# Mutating a nanobody against a bacterial inorganic pyrophosphatase

The target, a bacterial inorganic pyrophosphatase: MTTKAQLDYCQNCRLLIGQRVTVTVTRPLGSVHPKHSDLRYYVNYGHVKGFVGGDGDWQDAYVLGVEQPVQSFTGRVIAVVVRRNDVETKLVVAPEGAHFPKRQIARTVHFQEKYFDHIILTE

The starting nanobody, numbered sequentially along the chain: QVQLVESGGGLVRTGGSLRLSCAASGSLSDDNLMKWYRQAPGLQREWIATIDTNGNTYYASSVEGRFTGSRENEETVYLYLNNLEPEDTAVYYCEVSYYSEEGSYWGQGTQVTVSS

Backbone model:
């Protein structure tokens, strides 16, 4: 059941849509999760320092539109993945000016999000 | 290897204030986050505050405006609890976590009891 704090956190993350952020990549494209050998990252994935998630750690983020592993990436927040059965949300960050329809975002993050009841918000 | 010790808990009346301390022993990496949690009886542990290595603070909405975190140095953080209410009664825990590697260290907790 979603608490008021989780709802407030989700609304705060939606306000980040459109903002320019820098993602510190901790799971580069092509890497395998250190504790789950069956989980390979098909995008660059990491966090945004200076924004905390619902668990008090830095806000997690996917990087779309970058086809090589990187250590960091600066781009625009284009969506938020909201997990209904978890306290976590994930930002979706893309290159400035890039267009990703919601369906394409869903396909691209499916490798990890398929395990969770989630929705994708672009506004 | 890091050990964390919380202190400063106790019994206080509604409207009162306390200062909690969390002291780390051992070396902390420079990417650490020092965090405060609380757990009331029968409830899940709740994140309440985060303090980064630069001393920036972040709060859960349930405590924002009443609780203030601060970082004295690389090993010590405080949590100032103001305008306490009975629903703030809980064991308060300190955690340090690192984003460059999976893992975290927890203290044993310090009890805060708020009486009416």
């Amino acid at each position: 059941m979603t608490t008021k704090a989780q709802l407030d956190y989700c609304q705060n993350c939606r306000l980040l849509i459109g903002q320019r952020v820098t993602v510190t990549v901790t799971r580069p494209l092509g890497s395998v999760h250190p504790k789950h050998s069956d989980l390979r990252y098909y995008v660059n994935y990491g966090h945004v320092k200076g924004f905390v998630g619902g668990d008090g750690d830095w806000q997690d983020a996917y990087v779309l539109g970058v086809e090589q592993p990187v250590q960091s990436f600066t781009g625009r927040v284009i969506a938020v993945v909201v997990r209904r059965n978890d306290v976590e949300t994930k930002l979706v960050v893309a290159p400035e000016g890039a267009h990703f329809p919601k369906r394409q975002i869903a396909r691209t993050v499916h490798f990890q999000e398929k395990y969770f009841d989630h929705i994708i918000l672009t506004e | 290897q890091v050990q964390l010790v919380e202190s400063g808990g106790g019994l206080v009346r509604t409207g009162g204030s306390l200062r909690l301390s969390c002291a780390a022993s051992g070396s902390l990496s420079d990417d650490n986050l020092m965090k405060w949690y609380r757990q009331a009886p029968g409830l899940q542990r709740e994140w309440i505050a985060t303090i980064d290595t630069n001393g920036n603070t972040y709060y859960a909405s349930s405590v924002e405006g009443r609780f203030t975190g601060s970082r004295e140095n690389e090993e010590t953080v405080y949590l100032y609890l103001n305008n306490l209410e009975p629903e703030d009664t809980a064991v308060y825990y300190c955690e340090v976590s690192y984003y460059s590697e999976e893992g975290s260290y927890w203290g044993q907790g310090t009890q805060v009891t708020v009486s009416s």

None of these binders was made or assayed, so every structure and binding effect here is a prediction.

## Round 1

L33F and D52G changed two binder residues that rested against the target's W58, with L33 also touching the target's D57. The modelled interaction became much weaker, and no reliable pose emerged. A larger ring at 33 may have crowded the tryptophan, while glycine at 52 removed a side chain beside it. The starting design remained the incumbent.

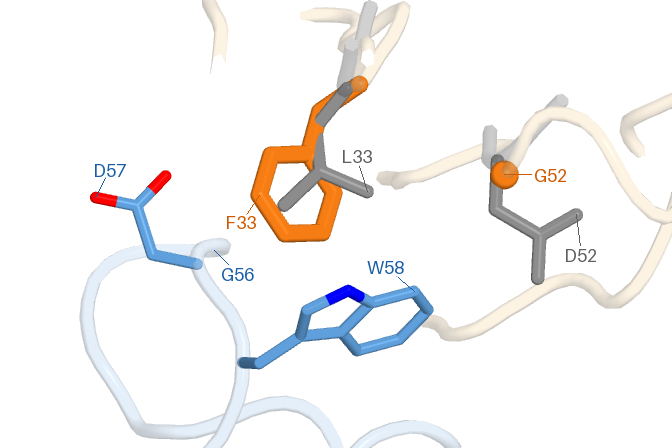
L33F and D52G near target G56, D57 and W58, with old side chains gray, new ones orange and target residues blue. Dashes in these pictures mark polar contacts in a single prediction; some don't hold up in repeat predictions, and the text doesn't count them.

## Round 2

L33F came paired with K35R and Y58L. In the incumbent, binder L33 touched target D57 and W58, binder K35 lay against G56 and formed a salt bridge with D57, and binder Y58 covered G50, V52 and W58. Predicted binding fell sharply, leaving no trustworthy complex. Arginine keeps lysine's charge but has a broader tip, and leucine lacks tyrosine's flat face, so several fits could have suffered.

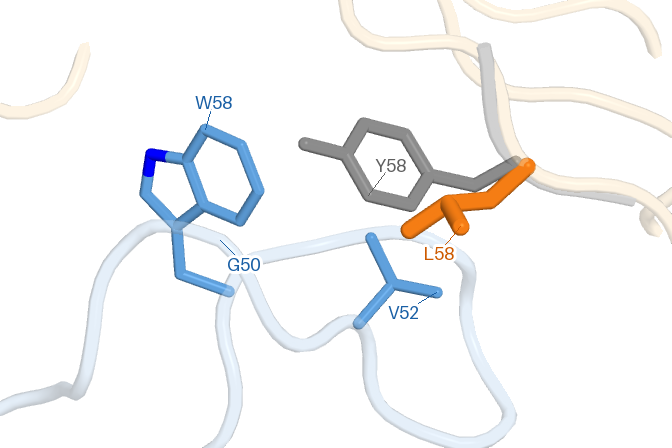
Y58L overlaid on the incumbent's pose, beside target G50, V52 and W58.

## Round 3

Next came T50K, Y58E and Y99F. Binder T50 had hydrogen-bonded to the backbone of target G56, Y58 had covered the patch around target V52, and Y99 had leaned on target H47 and W58. The result was a far weaker modelled interaction with no dependable pose. A long lysine is a poor substitute for threonine's short hydrogen bond, and glutamate probably suited the largely nonpolar patch badly.

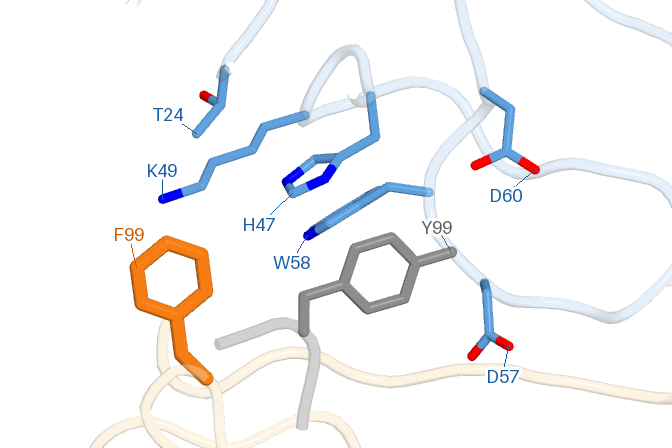
Y99F overlaid on the incumbent's pose, with target H47, K49, D57 and W58.

## Round 4

K35R, D52N and S97G altered both of the binder's polar links to target D57, the K35 salt bridge and the S97 hydrogen bond, along with a contact to target W58. Again the modelled interaction weakened greatly, and the binder could not be placed with confidence. Disturbing two partners of one aspartate may have been too much, though D52N could have contributed.

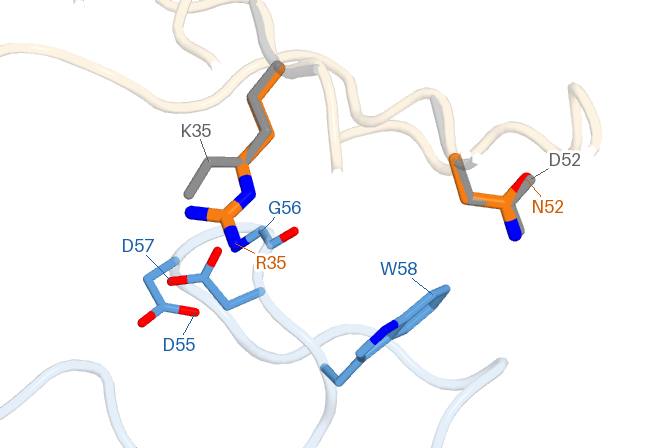
K35R and D52N overlaid on the incumbent's pose, along target D55 to W58.

## Round 5

Y99F and E102D both fell in CDR3. The tyrosine had contacted target H47 and W58, while the glutamate had formed salt bridges with target R27 and K35. The modelled interaction held about level, so the incumbent stayed.

F99 kept both ring contacts and added target K49, suggesting that the hydroxyl was dispensable. The shorter D102 still paired with target R27 and touched target K35, but lost the salt bridge to that lysine.

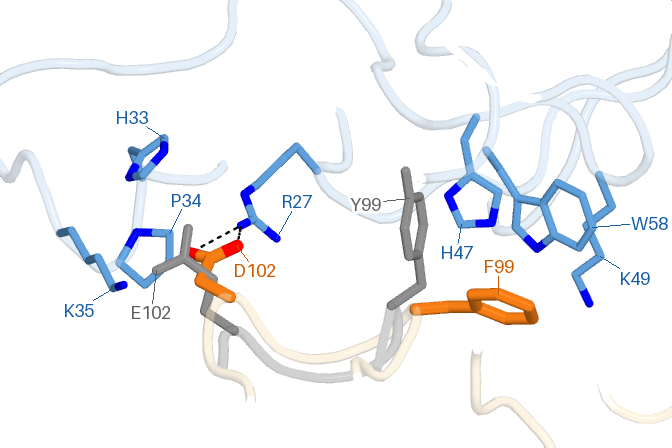
Y99F and E102D among target R27, K35, H47, K49 and W58.

## Round 6

D52T and Y58W changed two binder residues bordering target W58, and E102R reversed the charge that had paired with target R27 and K35. This combination left the modelled interaction much weaker, with no credible pose. Arginine facing two positive residues was a plausible liability, as was the extra bulk at binder position 58.

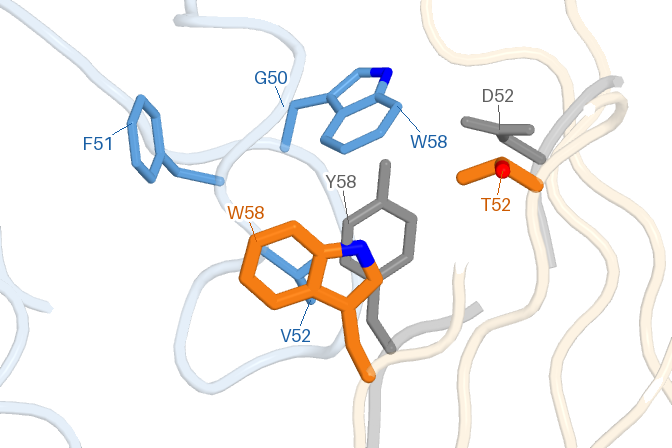
Y58W and D52T beside target G50, F51, V52 and W58.

## Round 7

S97R replaced the binder serine that hydrogen-bonded to target D57, and G103D put a side chain where there had been no steady contact. The modelled interaction grew stronger, and this design became the incumbent.

R97 lay against target D57 and formed a salt bridge with it, while D103 paired with target K35. Elsewhere, binder D31 gained a salt bridge to target K49, and binder K35 a hydrogen bond to the backbone of D55. On the debit side, binder W47 lost target V52, and binder E95 sat near the like-charged D57. Matching charges probably drove the gain, but the two mutations were not tried separately.

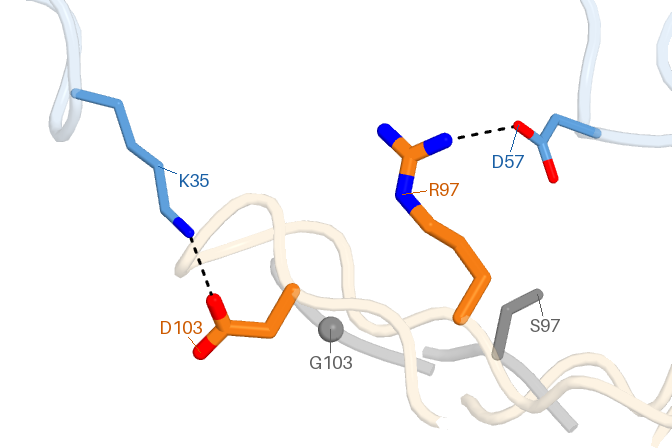
S97R and G103D with target D57 and K35.

## Round 8

S100I and E102D were tried next. Binder S100 had made a backbone hydrogen bond to target R27, and E102 now paired with R27 while resting on target H33, P34 and K35. Predicted binding strengthened, and both mutations were carried forward.

I100 kept the backbone bond and added packing against target T26. D102 gave up the salt bridge, touching target H33 and making a backbone hydrogen bond with target K35. Since E102D had been part of a neutral pair in round 5, isoleucine was a tempting explanation, but the background had changed too.

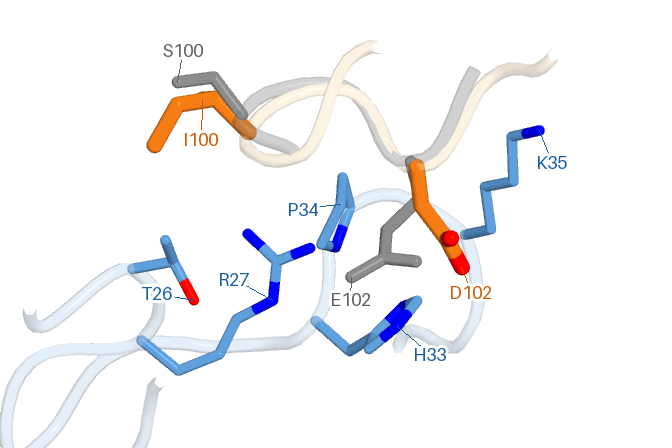
E102D and S100I beside target T26, R27, H33, P34 and K35.

## Round 9

D52L made the binder's contact with target W58 nonpolar, and I100V trimmed the side chain touching target T26. The modelled interaction got weaker.

V100 retained its backbone bond to target R27 but no longer reached T26. L52 still touched W58, and binder L33 gained target D57, yet binder Y58 lost its packing on W58 and Y99 its hydrogen bond to that residue's backbone. Leucine may have unsettled the group around the tryptophan, though valine's share was unknown.

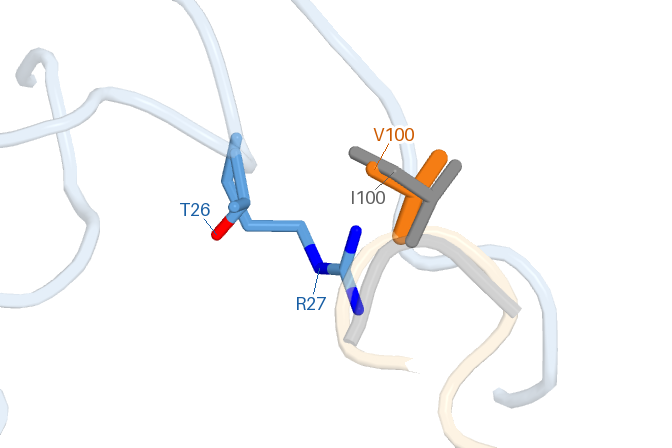
I100V next to target T26 and R27.

## Round 10

K35R, D52K and Y58L were combined. Binder K35 had been engaging target D55, G56 and D57, while D52 and Y58 both touched target W58, and Y58 also V52. A steep drop in the modelled interaction followed, without a convincing pose. All three designs containing K35R had now fared this way, hinting that the site needed lysine's shape as well as its charge, although each carried other mutations.

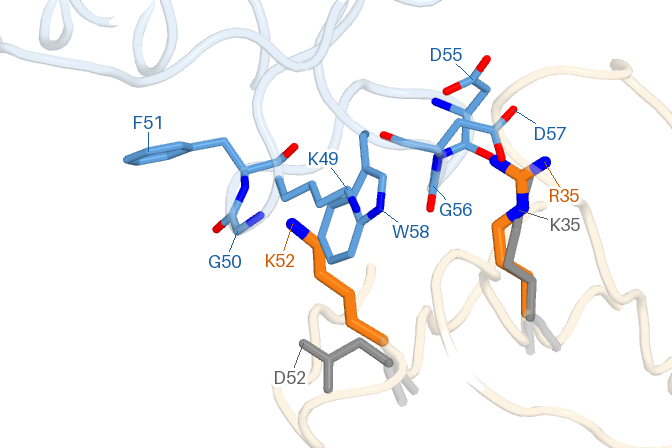
K35R and D52K overlaid on the incumbent's pose, near target K49 and D55 to W58.

## Round 11

D31G, L33P and Y58F changed the binder's salt bridge to target K49, one contact with target W58, and the ring over target V52 and W58. The modelled interaction was far weaker, and the pose uncertain. Besides removing a charge pair, glycine and proline could have reshaped CDR1, so this said little about the mild Y58F change itself.

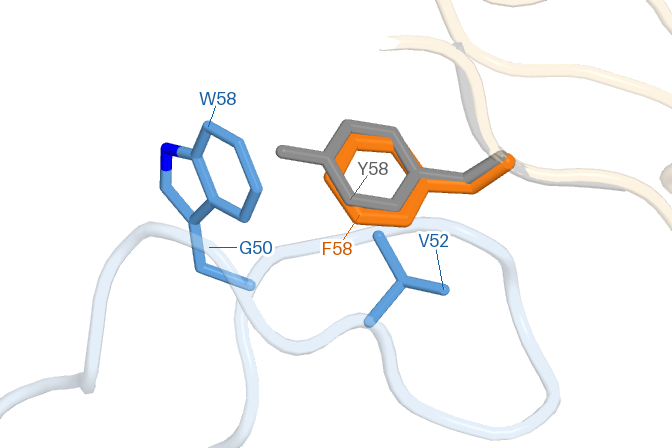
Y58F overlaid on the incumbent's pose, with target G50, V52 and W58.

## Round 12

K35H and Y58V put shorter side chains in place of the binder lysine spanning target D55 to D57 and the tyrosine on target V52 and W58. Predicted binding weakened drastically, and no pose could be trusted. Histidine is mostly uncharged at neutral pH and valine covers little surface, so both the salt bridge and the packing were probably compromised.

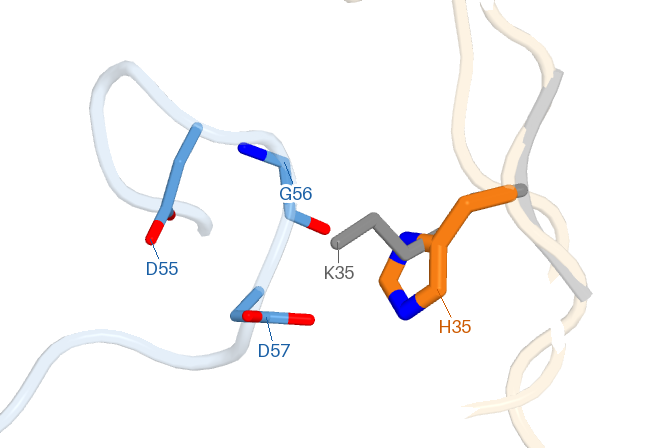
K35H overlaid on the incumbent's pose, facing target D55, G56 and D57.

## Round 13

L33M and Y99H involved two more binder neighbours of target W58. Y99 had also touched target H47 and D57, hydrogen-bonded to the W58 backbone, and used its own backbone to bond with R27. The pair weakened the modelled interaction.

M33 reached both D57 and W58. H99 kept the R27 bond and its packing on H47 and W58, but lost D57 and the hydrogen bond to W58. A smaller, more polar ring may have filled the site less well, or flexible methionine may have been the cost.

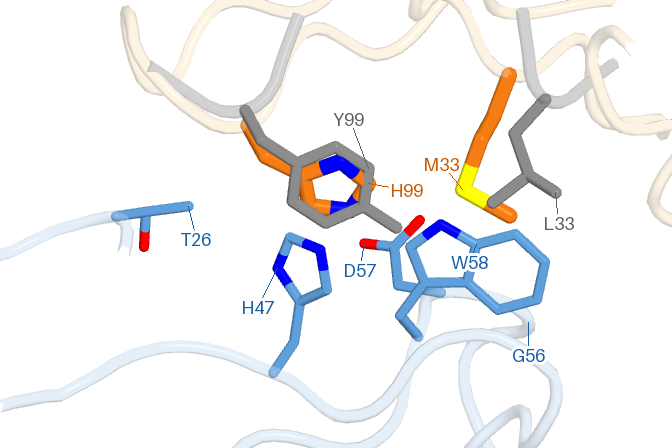
Y99H and L33M among target H47, G56, D57 and W58.

## Round 14

D52Y enlarged a binder residue touching target W58, while Y99R replaced the ring that lay against target H47, D57 and W58. The modelled interaction came out much weaker, with no well-defined pose. Tyrosine may have been too bulky at 52, and arginine may not have reproduced the aromatic packing at 99.

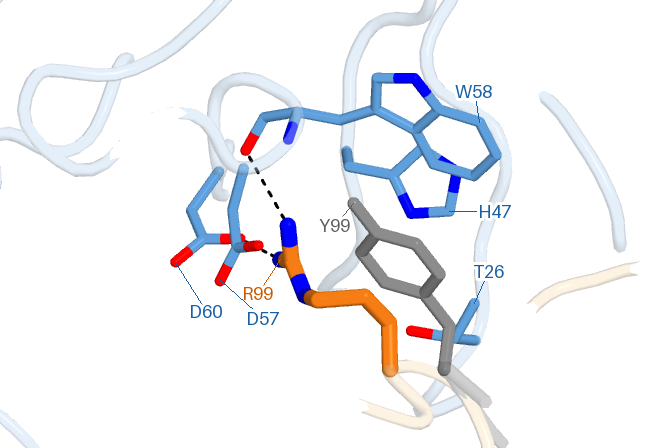
Y99R near target T26, H47, D57, W58 and D60.

## Round 15

D52S, Y99F and I100E changed the binder's two contacts with target W58 at 52 and 99, plus its packing on target T26. The strength of the modelled interaction was essentially unchanged, and the incumbent was kept.

S52 still touched W58, and F99 preserved the ring packing without the hydrogen bond to W58. E100 lost T26 but held the backbone bond to target R27. That argued against the T26 contact being essential, and pointed more toward D52L as the trouble in round 9.

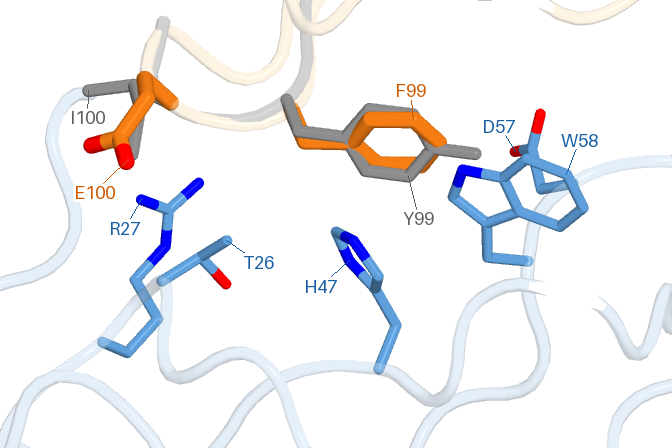
Y99F and I100E with target T26, R27, H47, D57 and W58.

## Round 16

Y99F was paired with I100R, again changing the binder ring on target H47, D57 and W58 and the side chain on target T26. The modelled interaction got neither stronger nor weaker to any clear degree, so neither mutation was adopted.

R100 touched T26, kept the bond to R27 and added a hydrogen bond to the backbone of target V25, with no net benefit. Position 100 had now accepted either charge, consistent with its backbone doing much of the work.

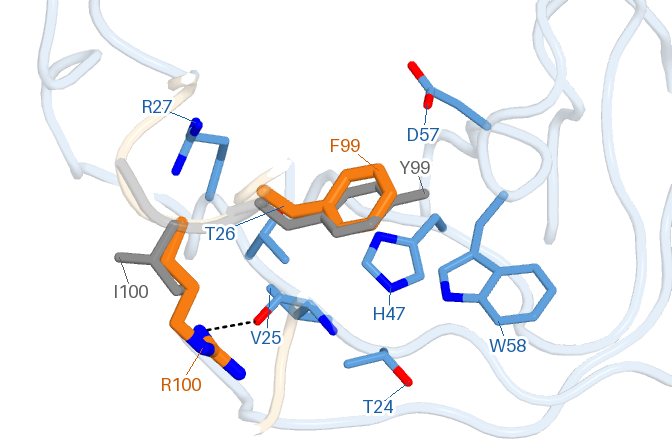
Y99F and I100R beside target V25, T26, R27, H47 and W58.

## Round 17

D31N neutralized the binder's partner for target K49, and Y58D put a charge in place of the ring on target V52 and W58. The modelled interaction weakened severely, and no reliable complex was found. Losing a salt bridge while setting a small acid against nonpolar surface could explain it.

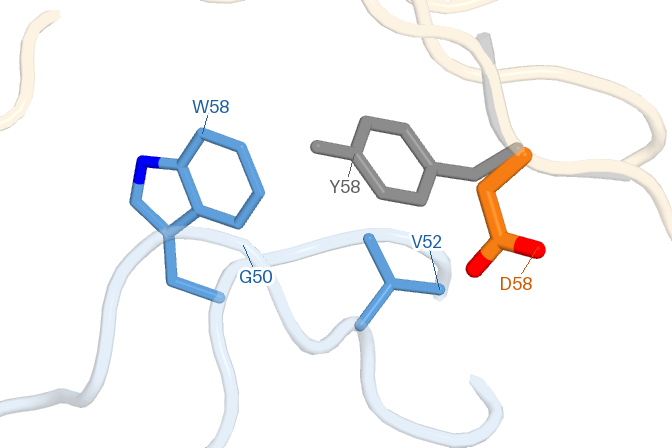
Y58D overlaid on the incumbent's pose, near target G50, V52 and W58.

## Round 18

L28I and N32Y changed two CDR1 residues with no steady target contact, while Y99F removed the hydroxyl from the binder ring on target H47, D57 and W58. This time the modelled interaction got stronger, making a new incumbent.

Neither I28 nor Y32 touched the target steadily, and F99 kept its packing. Binder D31 gained a hydrogen bond to target H47, and binder L33 regained D57. Binder K35 lost its packing on D57 but kept the salt bridge, and binder E95 was no longer close to that acid. Because Y99F had appeared in three neutral designs, the CDR1 mutations may have helped by adjusting their loop, but their own contacts did not explain the gain.

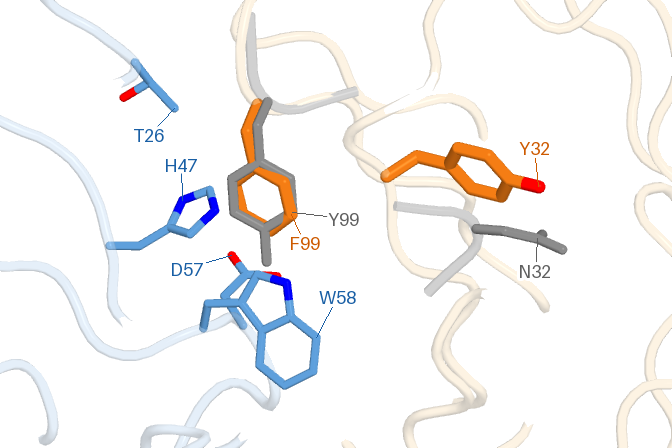
Y99F and N32Y, with target T26, H47, D57 and W58.

## What this target wants

The best design was that of round 18, with a confidently modelled interface and far stronger predicted binding than the start. It carried L28I, N32Y, S97R, Y99F, S100I, E102D and G103D.

Its sequence: QVQLVESGGGLVRTGGSLRLSCAASGSISDDYLMKWYRQAPGLQREWIATIDTNGNTYYASSVEGRFTGSRENEETVYLYLNNLEPEDTAVYYCEVRYFIEDDSYWGQGTQVTVSS

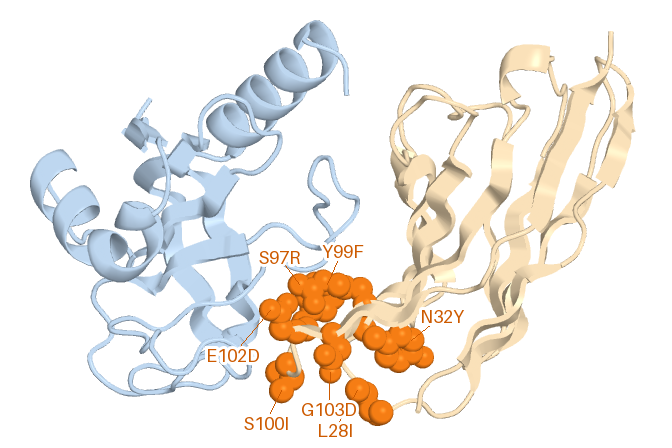
The whole final complex, with the target pale blue, the binder pale orange and side chains that differ from the start as orange spheres.

The predictions favor a close grip on the target's D55 to W58 loop. Binder K35 and R97 supplied positive charge to D57, while binder Y37 and T50 hydrogen-bonded to the loop's backbone and W47 rested against it. Around target W58, they favor leucine at binder position 33, a small polar residue such as aspartate or serine at 52, tyrosine at 58, and phenylalanine or tyrosine at 99.

At the edges, the predictions favor acids at binder positions 31 and 103, facing target K49 and K35, with another at 102. Position 100 looked permissive, keeping its backbone bond to target R27 with varied side chains.

They disfavor replacing binder K35 or Y58, changing L33, adding bulk at 52, or putting histidine or arginine at 99. Those mutations always came in combinations, so each warning remains an inference about a position that was never changed alone.